# Nanobody design against a Bet v I/Major latex protein domain

The target is a Bet v I/Major latex protein domain-containing protein from Asteraceae.

Target sequence: MALSGKLIGYAEISKKGDVFHDLFRHNPHEIVAIAPNKIIEAVNEENHMAVFKVIGGDLVEELYKSFTIILHVEQKGDGQVATWTFEFEKPNVSVPYPTSMMDYLCDLVKDLDAHGSTN

Starting nanobody, numbered sequentially along the chain: EVQLVESGGGVVQPGGSLRLSCAASGSTISGNSLAWYRQAPGKQRELVALIFPRNPIVSADSVKGRFTISRVNAKDTVYLQMNSLRPEDTALYYCYMRKYLGYYSVIYWGQGTLVTVSS

All structures and binding effects here are computed estimates, untested by experiment.

## CDR2 and the contacts around target D58

Binder V58, in CDR2, rests against target L63 and P96. Is V58F an improvement or a regression in binding over the starting design?

Prediction: An improvement, making this the reference, the best design so far, on which further mutations build. Phenylalanine touches target L63, Y64, P98 and M101, probably filling this hydrophobic patch better than valine.

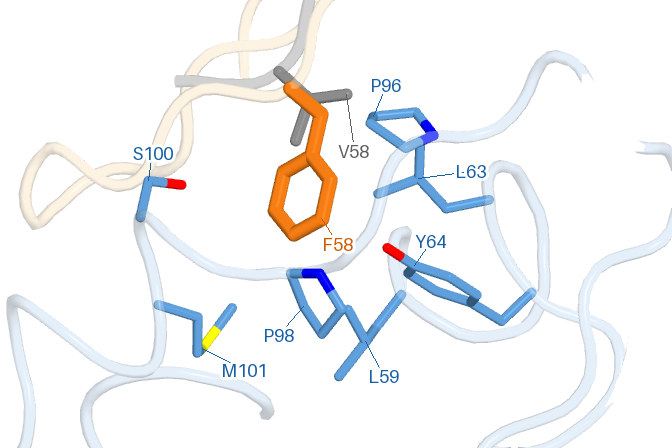
V58F near target L63, Y64, P98 and M101, with the old side chain gray, the new one orange and target residues blue. In every panel, a dashed line is a polar contact in that particular model; the text counts only contacts that most of the models share.

Binder S33, in CDR1, hydrogen-bonds to target D58. Does S33Y weaken binding?

Prediction: Yes, severely, so serine stays. The complex cannot be modeled reliably, leaving the new contacts unknown; tyrosine may be too bulky here.

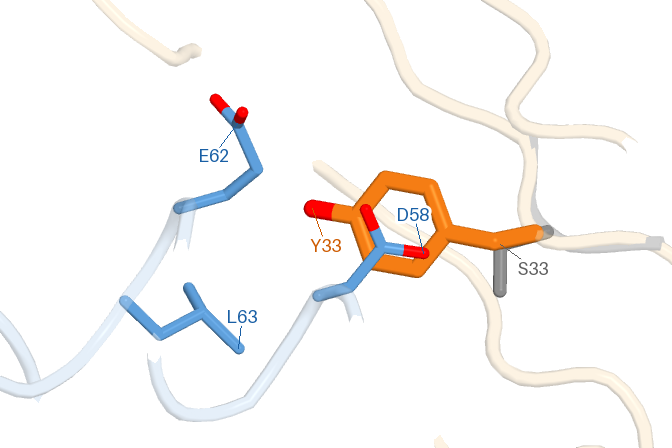
S33Y overlaid on the reference pose, beside target D58, E62 and L63.

Binder F52, in CDR2, contacts target D58, L59, L63 and M101, while R98, in CDR3, forms salt bridges with target D58, E61 and E62. Is F52Y+R98D deleterious to binding?

Prediction: Yes, highly deleterious, and the reference stands. No dependable bound arrangement emerges. Aspartate would plausibly repel the acidic cluster, but its effect cannot be separated from the tyrosine's.

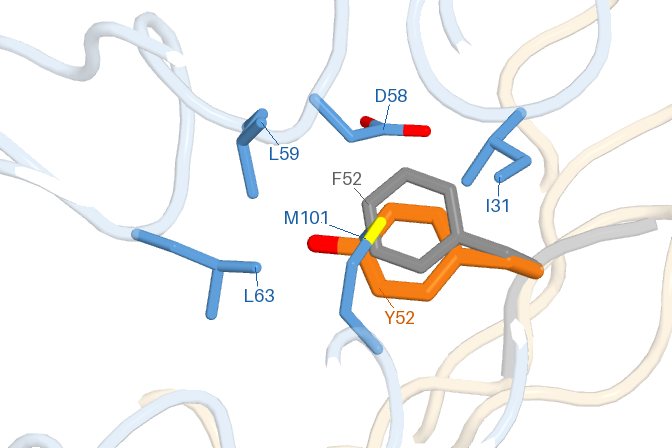
F52Y overlaid on the reference pose, among target D58, L59, L63 and M101.

## CDR3 contacts

Binder Y103 only grazes target N37 and K38. What binding outcome would you expect from Y103D?

Prediction: Likely comparable to the reference, which keeps tyrosine. The new residue makes a backbone hydrogen bond to target K38, without evident benefit.

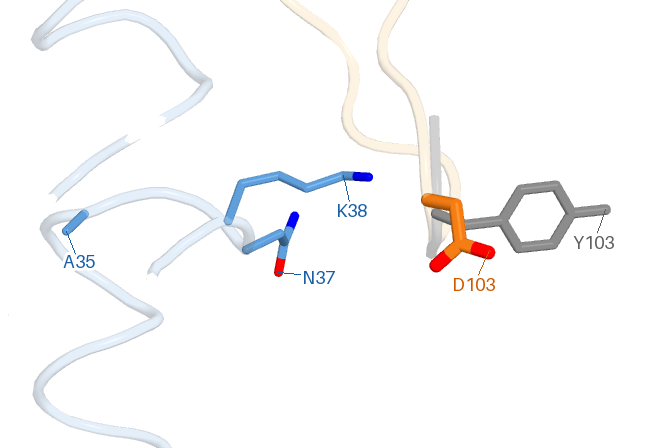
Y103D beside target A35, N37 and K38.

Binder Y96 hydrogen-bonds to target D58 and leans on E62; binder Y104 has no lasting target contact. Would you expect Y96R+Y104Q to destabilize the complex?

Prediction: No, it is likely stabilized, and both mutations enter the reference. R96 forms a salt bridge with target D58, while Q104 brushes target N37. Charge pairing is a plausible cause, though this design isolates neither mutation.

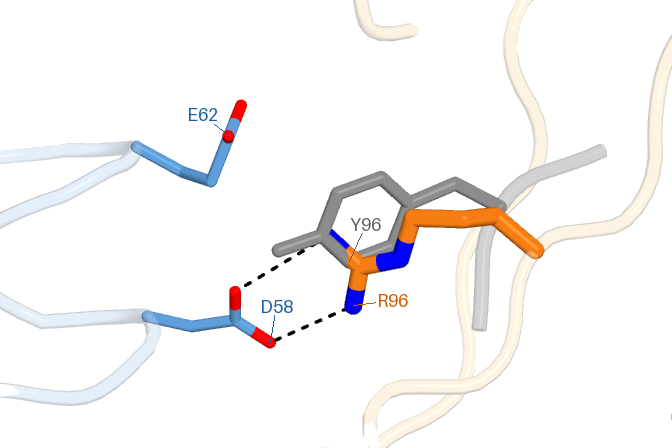
Y96R beside target D58 and E62.

## CDR2 packing and the CDR3 loop

Binder F52 lies against target I34, D58, L59, L63 and M101, and binder Y100, in CDR3, against target P36. Does F52M+Y100W bring an improvement or a regression?

Prediction: A regression, so neither is kept. M52 only skims target A33 and L59, while W100 meets target A35 and G57. The contacts alone do not show which mutation is costly.

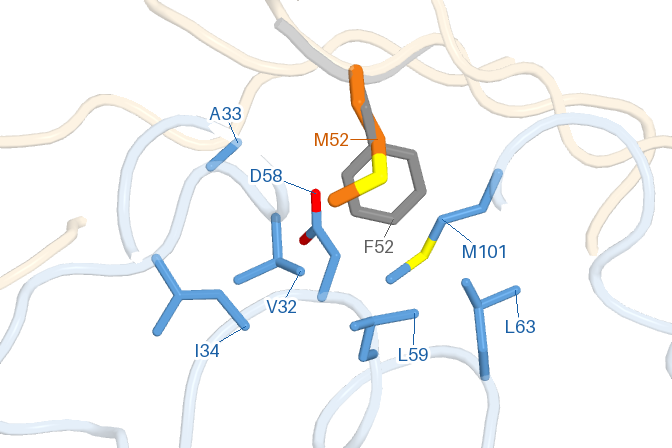
F52M among target A33, I34, L59, L63 and M101.

Binder P56, in CDR2, nestles against target I34, S100, M101 and Y104; binder Y103 now makes a backbone hydrogen bond to target N37. Does P56V+Y103I weaken binding?

Prediction: No, binding looks unaffected, and the reference is unchanged. V56 keeps proline's partners, perhaps because it is similarly compact and nonpolar. I103 makes no persistent contact, and binder F52 and F58 lose target M101, at no apparent net cost.

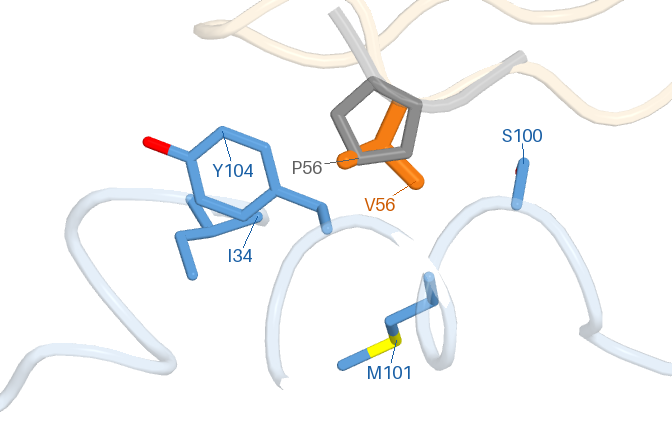
P56V against target I34, S100, M101 and Y104.

Binder P56 occupies that same patch, while R98 touches target G57 and pairs with the charges of target D58 and E61. Is P56F+R98A deleterious to binding?

Prediction: Yes, strongly, and both are discarded. F56 keeps target I34, S100 and M101 but loses Y104, and A98 hardly reaches target D58. Losing the arginine's salt bridges and altering the packing may both matter, even though binder R96 gains a bridge to target E62.

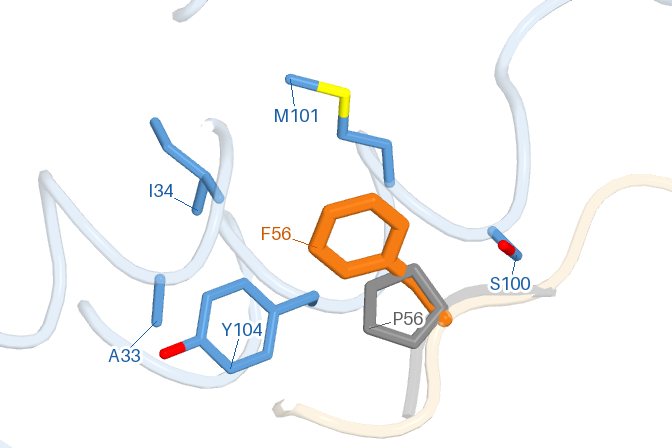
P56F near target I34, S100, M101 and Y104.

Binder R54, in CDR2, forms a salt bridge with target E30 and touches target Y104; binder F58 covers target L63, Y64, P98 and M101. How should R54Y+F58L compare with the reference?

Prediction: Binding is likely much impaired, so neither is adopted. Y54 rests on target H29 and A33, and L58 retains only target P98 and M101. The missing charge pair, the reduced hydrophobic coverage or both could be responsible.

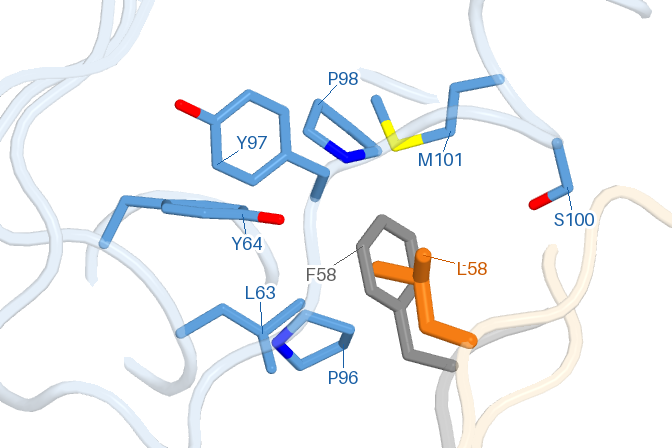
F58L near target L63, Y64, P98 and M101.

Binder F52 still contacts target I34, D58, L59, L63 and M101, and binder Y103 has its backbone bond to target N37. Would you expect F52L+Y103D to destabilize the complex?

Prediction: No, it is likely stabilized, and this becomes the reference. L52 packs against target L59, and D103 makes a backbone hydrogen bond to target K38. Binder L50 gains target L63, P53 shifts from target A33 to I34, and R96 adds a salt bridge to target E62. Since Y103D alone is neutral in an earlier background, leucine may be helping its neighbors settle.

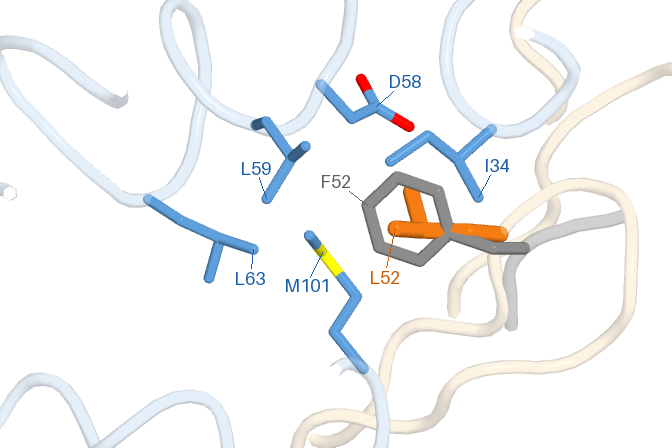
F52L among target I34, D58, L59, L63 and M101.

## The acidic helix and its surroundings

Binder S59, in CDR2, lightly touches target P96, and binder R96 forms salt bridges with target D58 and E62. Is S59T+R96W an improvement or a regression?

Prediction: A large regression, leaving the reference in place. T59 remains marginal, while W96 lies against target E62 without either bridge. Binder L50 and R98 also lose packing against target D58. Lost charge pairing seems the likelier cause, though threonine is not tested alone.

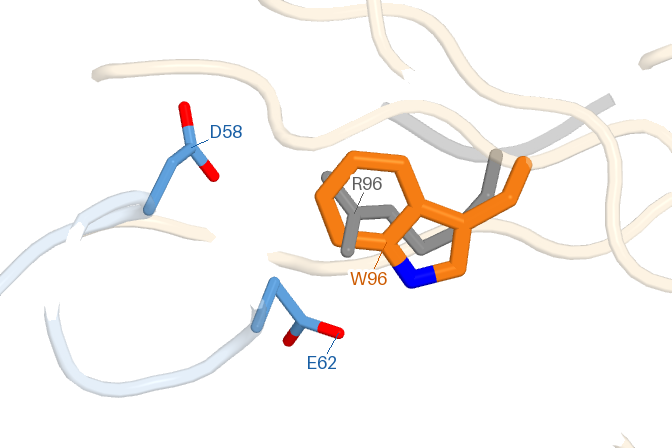
R96W beside target D58 and E62.

Binder P56 now sits against target S100, M101 and Y104. Does P56E weaken binding?

Prediction: Yes, greatly, so proline stays. E56 keeps target S100 and M101 but loses Y104. A flexible, charged side chain probably suits this largely nonpolar surface poorly.

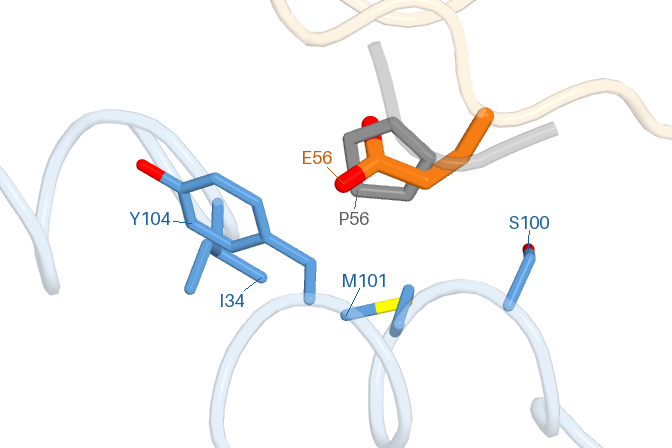
P56E near target I34, S100, M101 and Y104.

Binder G102, in CDR3, makes a backbone hydrogen bond to target N37. Is G102S deleterious to binding?

Prediction: No, it is neutral, and the reference keeps glycine. Serine makes only glancing contact with target N37, suggesting that this bond is dispensable.

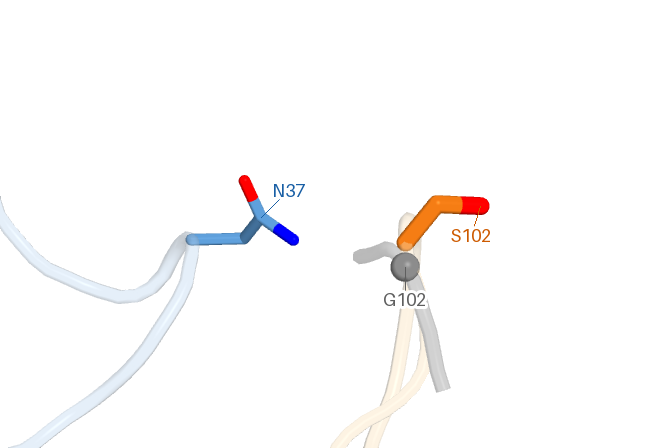
G102S beside target N37.

Binder S33 still hydrogen-bonds to target D58. What is the expected binding outcome of S33T?

Prediction: Likely impaired, so serine is retained. Threonine preserves the bond and presses against target D58, but binder R98 loses packing with target E61, and Y100 with target A35 and G57. The added methyl group may nudge CDR3 out of place.

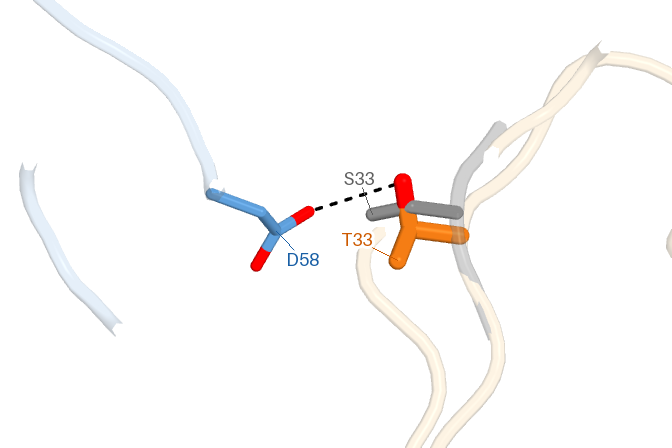
S33T beside target D58.

Binder R96 pairs with the carboxylates of target D58 and E62. Would you expect R96F to destabilize the complex?

Prediction: Yes, it is likely destabilized, and arginine remains. F96 touches target E62 but cannot form salt bridges, and a new backbone hydrogen bond between binder D61 and target S94 does not compensate. This single mutation supports a role for positive charge here.

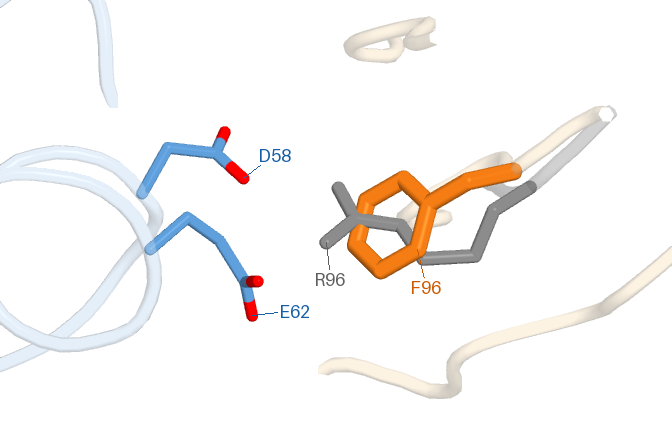
R96F beside target D58 and E62.

Binder P56 contacts target S100, M101 and Y104, while binder R96 bridges target D58 and E62. Is P56A+R96Y an improvement or a regression?

Prediction: A large regression, and neither is kept. A56 scarcely reaches target S100 and M101. Y96 hydrogen-bonds to target D58 and rests on E62, without salt bridges. Thinner packing and lost charge may both contribute.

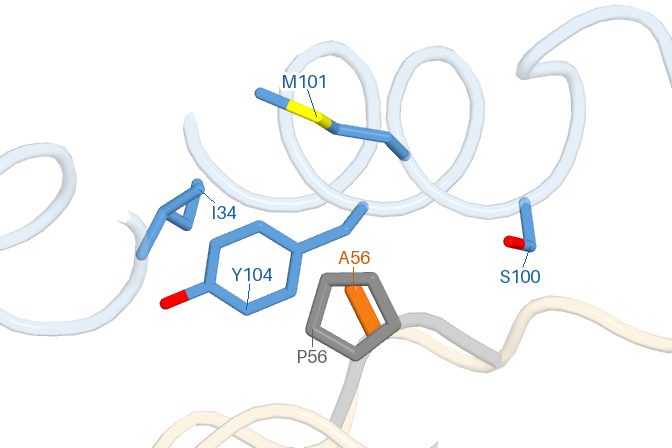
P56A near target I34, S100, M101 and Y104.

## The whole interface

The best design overall carries F52L+V58F+Y96R+Y103D+Y104Q. Its interface is modeled with confidence, and it is predicted to bind far better than the starting nanobody.

Its sequence: EVQLVESGGGVVQPGGSLRLSCAASGSTISGNSLAWYRQAPGKQRELVALILPRNPIFSADSVKGRFTISRVNAKDTVYLQMNSLRPEDTALYYCRMRKYLGDQSVIYWGQGTLVTVSS

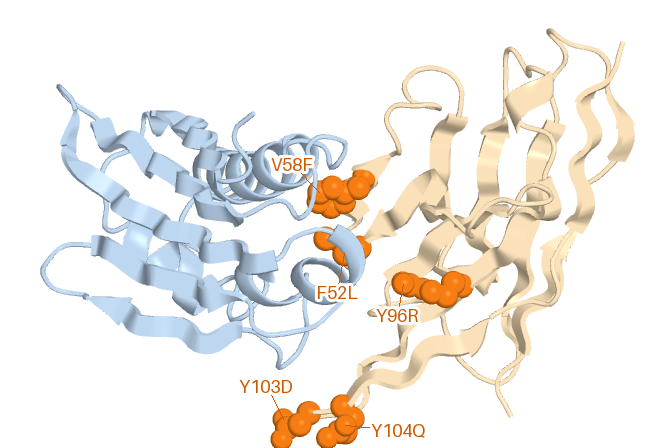
The final complex, with the target pale blue, the binder pale orange and side chains that differ from the start as orange spheres.

The predictions favor positive charge facing target D58, E61 and E62, supplied by arginines at binder positions 96 and 98. A small serine at binder 33 hydrogen-bonds to the same cluster, as does framework Y37, which is never varied. Binder R54 adds a separate salt bridge to target E30.

For the hydrophobic surface, they favor phenylalanine at binder 58, leucine at 52 (tested alongside D103), and a compact nonpolar residue at 56, either proline or possibly valine. Binder positions 102 and 103 appear tolerant.

They disfavor enlarging binder S33, replacing R96 with an aromatic residue, and placing glutamate at 56. With less certainty, because these mutations come in pairs, they also argue against removing R54 or R98, shrinking F58, and using alanine or phenylalanine at 56, methionine or tyrosine at 52, or tryptophan at 100.